# Fitting a helical minibinder to an acetyltransferase

The target is an acetyltransferase, or possibly one domain of it. Its site is a patch of beta strands edged by loops, mixing hydrophobic side chains with polar and acidic ones.

Target sequence: MTMDQQPSITASLQVGEKDSPLERRLDRELTAFNADATGAGEPAPLSVRVTDSAGDLVGGLTAWVWGSCCAVDMLWVREDQRHAGWGGKLLRAAEEESARRGCTEMIVSSFTFQAPDFYRGHGYRETGRTEGIPGGHQDVHFHKVLEPTAR

The starting 66-residue minibinder: MSYEEARREARDYLRRSRETIRRRLEEGIINEEHAYLLLSSAMRKYRRFMREIEENREYYDEDYFQ

Computed backbone of the complex, before any changes:
């Protein structure tokens, strides 16, 4: 393989009206640039579901994975099952799946009238709060570094 | 609480969330990935607040002001 010199280009500028090939080319190039600049595209969904033997929902968790982080969106357990440890099981399952996908961190925000101590009990640390929620409440931001899954 | 007050509080939540996230990002406490996901969460919570307010609009009756 020979190494080529980088020549100056000779360029032409043309002014015209509608140019559909140009529009298609620019759209393709900008789409590729935007995808490259973000690195990850859109957040990918993650869900965990628990059903009983009849197929009824016992509890669930939804989350979003973007880059190296997973953000828990919703976590719910049916009232008659709220003392059976399902919240922790759902959260651990989400953490394990996140790690399998290459995530190194989990984040979540939880209002103070919800059970933010639940996340502290699972190794999450507070990173900040949004003040001014009605009733003197706050939205607490939590973060956890996931342990590697190399076992 | 009136309908307009409830909507204002929801907008204030989003505004304060953006300010908090921006500040934490500038301070280096969170990175850009954290900030994006936290803001996305705040947007989803805001949309849920607004949806709930609209679904319960009759509770925000202002007929007192006659």
């Amino acid at each position: 393989m020979t190494m080529d010199q980088q020549p100056s280009i000779t360029a032409s500028l043309q002014v015209g009206e509608k140019d559909s090939p140009l529009e298609r080319r620019l759209d393709r190039e900008l789409t590729a640039f935007n995808a490259d600049a973000t690195g990850a595209g859109e957040p990918a969904p993650l869900s965990v579901r628990v059903t009983d033997s009849a197929g009824d929902l016992v509890g669930g968790l939804t989350a979003w994975v973007w880059g190296s982080c997973c953000a828990v969106d919703m976590l719910w357990v049916r009232e008659d099952q709220r003392h059976a440890g399902w919240g922790g099981k759902l959260l651990r399952a989400a953490e394990e799946e996140s790690a399998r996908r290459g995530c190194t961190e989990m984040i979540v925000s939880s209002f103070t009238f919800q059970a933010p101590d639940f996340y502290r009990g699972h190794g999450y640390r507070e990173t900040g709060r949004t003040e001014g929620i009605p009733g003197g409440h706050q939205d607490v931001h939590f973060h956890k570094v996931l342990e590697p899954t190399a076992r | 609480m009136s309908y307009e007050e409830a909507r204002r509080e929801a907008r204030d939540y989003l505004r304060r969330s953006r300010e908090t996230i921006r500040r934490r990002l500038e301070e280096g406490i969170i990175n850009e990935e954290h900030a994006y996901l936290l803001l996305s969460s705040a947007m989803r919570k805001y949309r849920r607040f607004m949806r709930e307010i609209e679904e319960n609009r009759e509770y925000y009756d202002e007929d007192y002001f006659q």

The binder's second helix lies across the strands, while its first runs beside the target's T130 to P134. The structures and binding effects here, however plausible, are computed rather than measured. Each candidate edits the parent sequence, meaning the best binder so far.

## Candidate 1: R24E + Y36F

On the first helix, R24 grazes target T127 and G128; on the second, Y36 rests against target P43 and W66. For this binder, the pair is predicted to help binding greatly, and both edits are kept.

E24 hydrogen-bonds to target T127, H141 and the G128 backbone, while F36 keeps the tyrosine's partners and adds target N34. The new polar network is a likely contributor, though neither edit is tested alone.

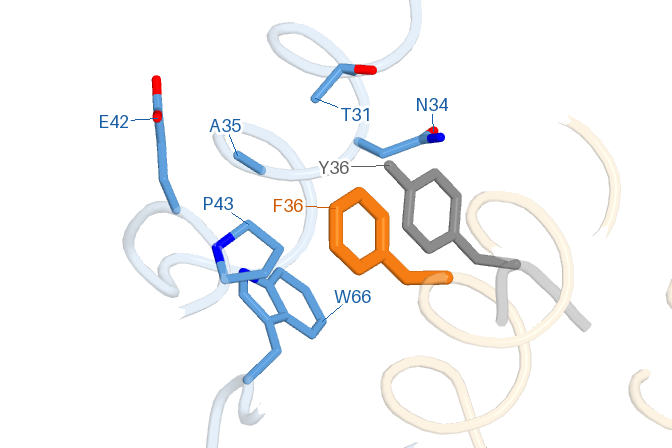
Y36F near target N34, P43 and W66, with the old side chain gray, the new one orange and the target's residues blue. Throughout, dashed lines are the polar contacts of just the one model drawn; the discussion ignores those that don't recur across predictions.

## Candidate 2: E24T + I30V

E24 holds that network, and I30, in the connecting loop, leans on target T127. The modelled effect on the target is a probable impairment.

V30 keeps its contact, but T24 only brushes target T127. Threonine seems too short to reach glutamate's partners.

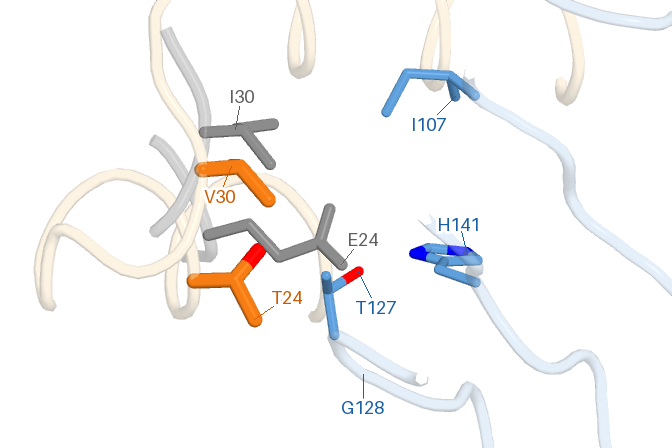
E24T + I30V beside target T127, G128 and H141.

## Candidate 3: I29S + F36Q

Loop residue I29 meets target T127, and F36 meets target N34, P43 and W66. With these edits, the predicted complex stays about as stable, so the parent sequence stands.

S29 still reaches target T127, and Q36 lies against target T38 and W66. Both positions apparently tolerate polar side chains.

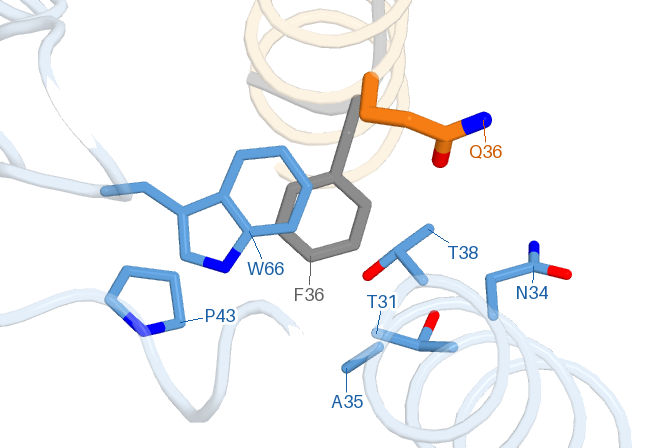
F36Q among target N34, T38, P43 and W66.

## Candidate 4: Y13R + L38T + R47K

Y13 nestles against target F111 and I133 and hydrogen-bonds to D139. L38 covers target I107 and H141, and R47 pairs with target D27. The computed outcome against the parent sequence is a large loss.

The binder cannot be placed reliably, leaving no contacts to interpret. Giving up two packing side chains may be responsible.

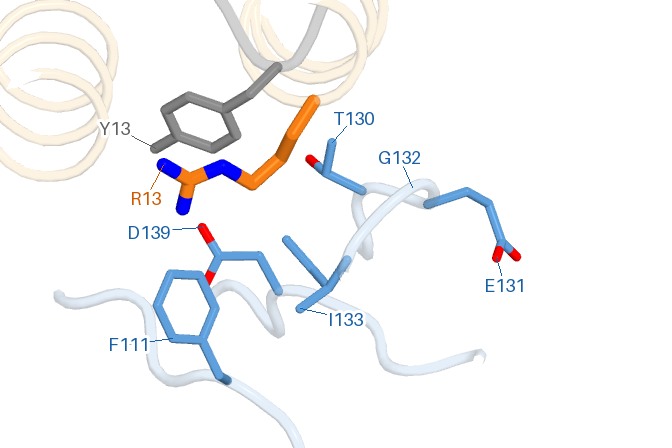
Y13R near target F111, I133 and D139.

## Candidate 5: R18H + E33H + F49V

R18 has no lasting partner. E33 lies along target W66 and G67 and hydrogen-bonds to S68, while F49 meets target F111. Versus the parent sequence, this candidate is expected to bind far worse.

H18 stays unengaged, H33 touches target T38 and W66 without the S68 bonds, and V49 loses contact. The second helix probably loosens at two separate points.

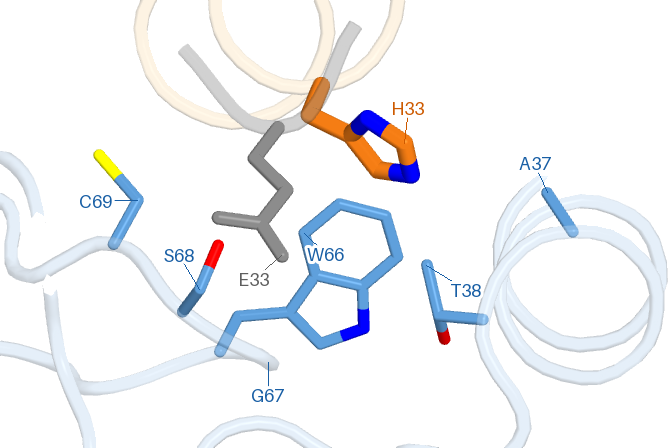
E33H beside target T38, W66 and S68.

## Candidate 6: T20S + N31E + L37I

T20 hydrogen-bonds to target T130 and the R129 backbone, N31 skims target E105, and L37 sits among target W66, C69, A71 and I107. For this binder, the set is predicted to be binding-neutral and is not kept.

E31 is free, and I37 trades target A71 for W64. S20 retains only the backbone bond, but binder S17 now bonds to target T130, perhaps compensating.

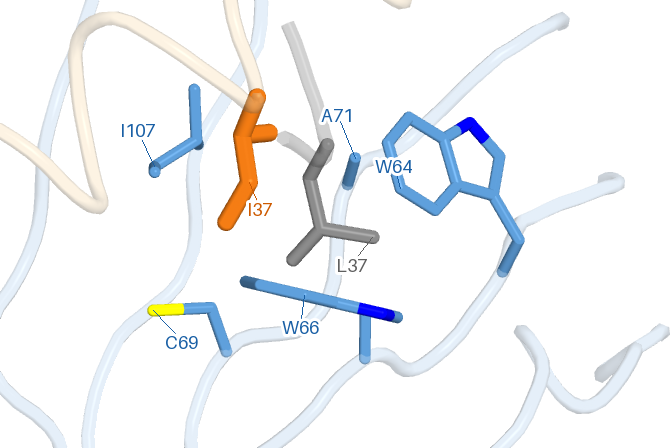
L37I among target W64, W66, C69, A71 and I107.

## Candidate 7: T20G + H34F + F49D

T20 engages target R129, T130 and H141, and F49 target F111. H34 lies against target C69, I107 and H143 and bonds to E105. The prediction on this target is a probable severe impairment.

No dependable binding geometry emerges. Glycine may destabilize the first helix, and aspartate is a poor substitute for an aromatic contact, but the cause is unresolved.

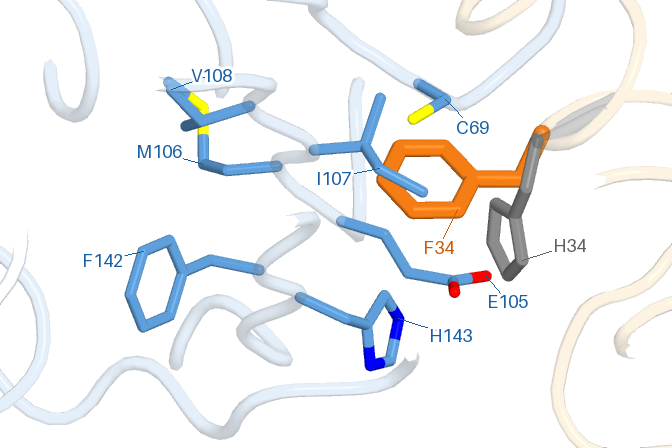
H34F, laid onto the earlier design's pose, near target C69, E105, I107 and H143.

## Candidate 8: H34M + L38F

H34 and L38, a helical turn apart, share target I107, with H34 also bonding to target E105 and L38 touching target H141. Owing to these edits, the modelled complex strengthens, and both join the parent sequence.

M34 forgoes the hydrogen bond but keeps target C69, I107 and H143; F38 adds target S109 to leucine's contacts. Together they plausibly cover the strands with a better hydrophobic fit.

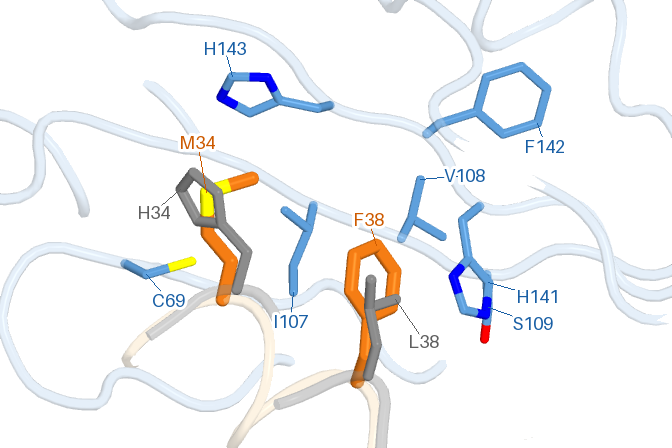
H34M + L38F over target C69, I107, S109, H141 and H143.

## Candidate 9: D12E + E24Y

D12 makes no persistent contact, whereas E24 bonds to target T127, G128 and H141. Relative to the parent sequence, the predicted outcome is a heavy loss.

E12 remains free. Y24 finds the target's R129 backbone but gives up glutamate's bonds, and binder T20 and I30 shed contacts too. The ring may be too bulky here.

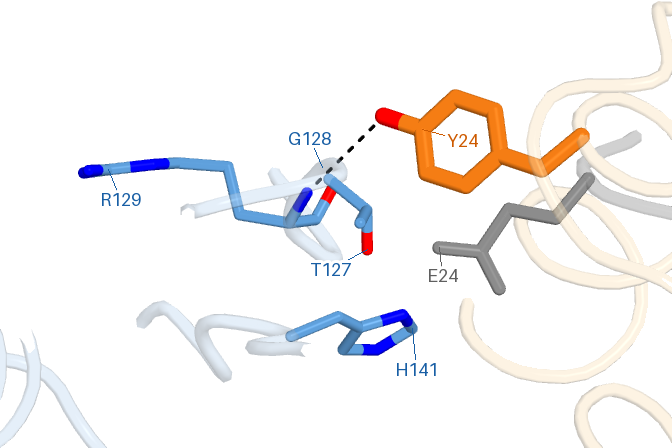
E24Y beside target T127, G128, R129 and H141.

## Candidate 10: N31R + E33T

N31 hardly reaches target E105, while E33 follows target W66, G67 and S68, bonding to the S68 backbone. Versus the parent sequence, the pair is computed to bind worse.

R31 gains a salt bridge to target E105, but T33 retains only target W66. The new charge pair apparently cannot repay the lost hold on the loop.

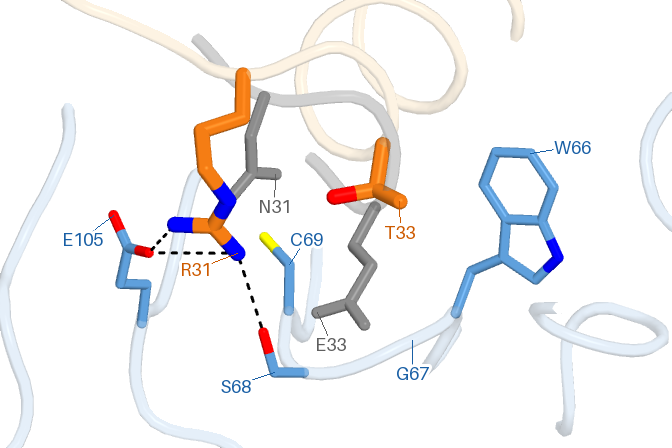
N31R + E33T near target W66, G67, S68 and E105.

## Candidate 11: E33R + F36Y + R44K

E33 holds the same loop, F36 meets target P43 and W66, and R44 touches target W64 and pairs with D73. For this binder, the edits are predicted to hinder binding.

K44 preserves the salt bridge, Y36 exchanges target P43 for N34, and R33 misses target S68. That missing backbone bond is again a suspect.

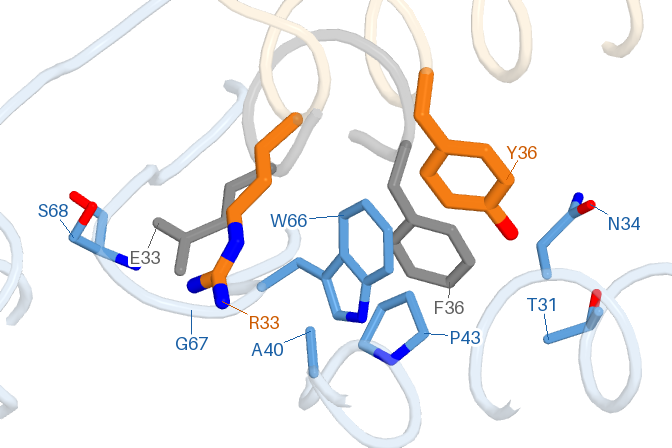
E33R + F36Y near target N34, P43, W66 and S68.

## Candidate 12: E32A + S41I + Y59S

Of these second-helix residues, only S41 steadily engages the target, hydrogen-bonding to its S109. The modelled effect is a probable wash, leaving the parent sequence unchanged.

A32 and S59 stay free, I41 meets target A71, and binder R44 loses its salt bridge. Added packing may offset the lost polar contacts.

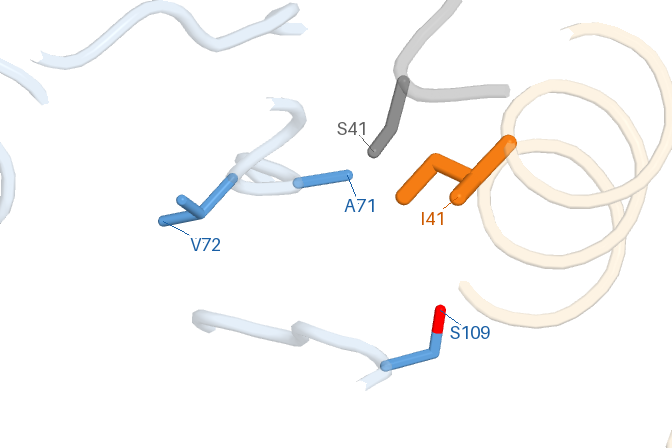
S41I beside target A71, V72 and S109.

## Candidate 13: E9N + T20A + S40R

E9 grazes target P134, T20 touches target R129 and H141 and bonds to T130, and S40 has no regular partner. Owing to these edits, the complex is expected to strengthen, and all three are carried forward.

N9 settles against target P134, and R40 reaches target P43 and W64. A20 makes little contact, but binder S17 takes over the bond to target T130. Arginine's reach and alanine's preference for helices could both contribute.

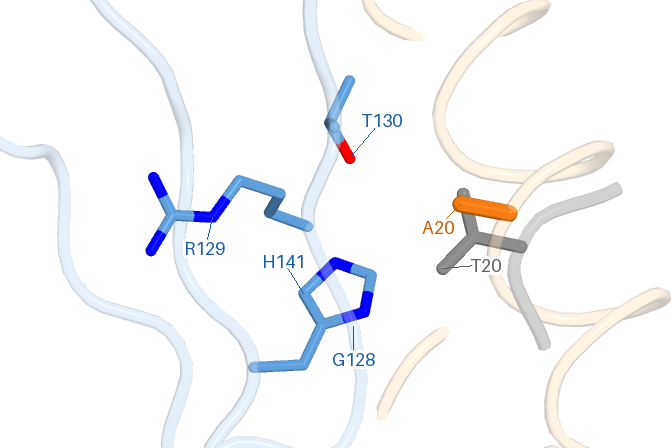
T20A near target R129, T130 and H141.

## Candidate 14: I30S + L37F

I30 rests on target T127, and L37 on target W66, C69 and A71. Compared with the new parent sequence, the computed outcome is a large loss.

F37 adds target I107, but S30 disengages, and binder E24 and E33 both lose contacts. The larger ring, the loosened loop or both may unseat the binder.

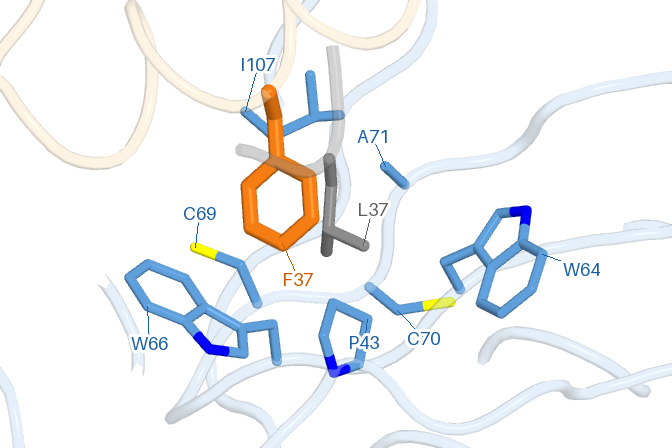
L37F among target W66, C69, A71 and I107.

## Candidate 15: S2T + F38W + R47E

S2 and R47 lack steady partners in this parent sequence; F38 covers target I107, S109 and H141. The candidate is predicted to bind far worse.

T2 and E47 remain unengaged. W38 trades target S109 for F142, and binder S41 loses its hydrogen bond, suggesting that the indole is too large, although the charge reversal could also matter.

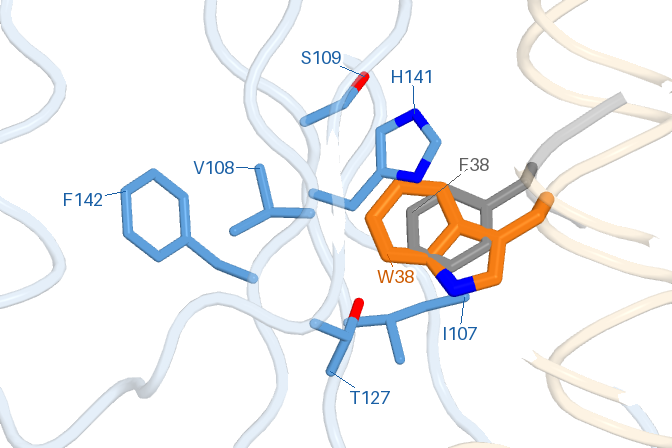
F38W over target I107, S109, H141 and F142.

## Candidate 16: E33Y + F38T

E33 bonds to the target's S68 backbone, and F38 spans target I107, S109 and H141. For this binder, the pair is expected to hinder binding severely.

Y33 loses target S68, and T38 keeps only target H141. Both a lost loop bond and thinner packing probably count.

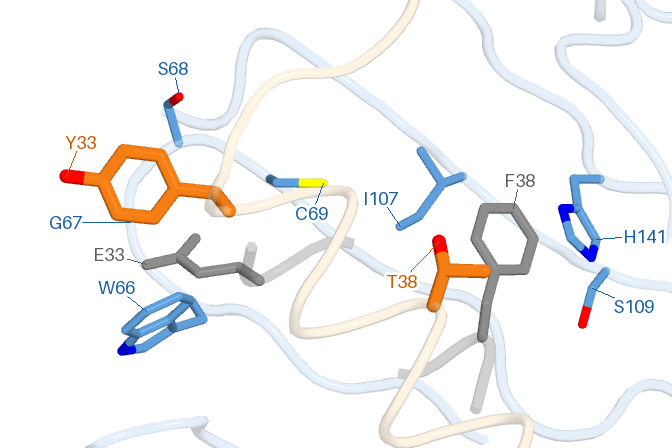
E33Y + F38T near target S68, I107, S109 and H141.

## Candidate 17: F36V + L37W

F36 and L37 flank target W66, the former also touching target P43 and the latter target C69 and A71. The modelled effect is a probable major impairment.

V36 merely brushes target N34. W37 spreads onto target P43, W64 and I107, yet binder E33 and M34 lose contacts, as though its bulk props the helix away.

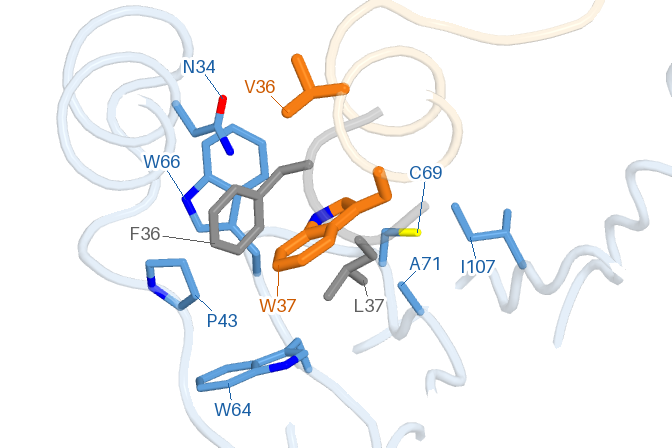
F36V + L37W among target N34, P43, W64, W66 and I107.

## What the target wants

The best design is candidate 13, carrying E9N + T20A + R24E + H34M + Y36F + L38F + S40R. It is predicted to bind far better than the start, with a confidently modelled interface.

Final sequence: MSYEEARRNARDYLRRSREAIRRELEEGIINEEMAFLFLRSAMRKYRRFMREIEENREYYDEDYFQ

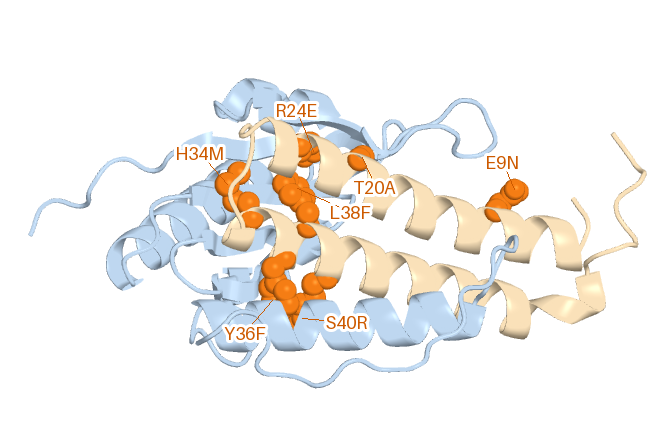
The final complex, with the target pale blue, the binder pale orange and side chains changed from the start as orange spheres.

The predictions favor a carefully sized hydrophobic centre over target W66, C69 and I107: methionine at binder position 34 together with phenylalanine at 38, and leucine or isoleucine at 37. Binder F36 and R40 extend this toward target P43, while binder Y13 and F49 cover target F111.

Around that centre, they favor glutamate at binder position 24, for target T127 and H141, and at 33, for the target's S68 backbone. Binder R44 and K45 supply positive charges for target D73 and D139.

Because the edits come in groups, individual blame is inferred. Still, the predictions argue against replacing either glutamate, putting aromatics at 37, using threonine or tryptophan at 38, or removing the rings at 13 and 49.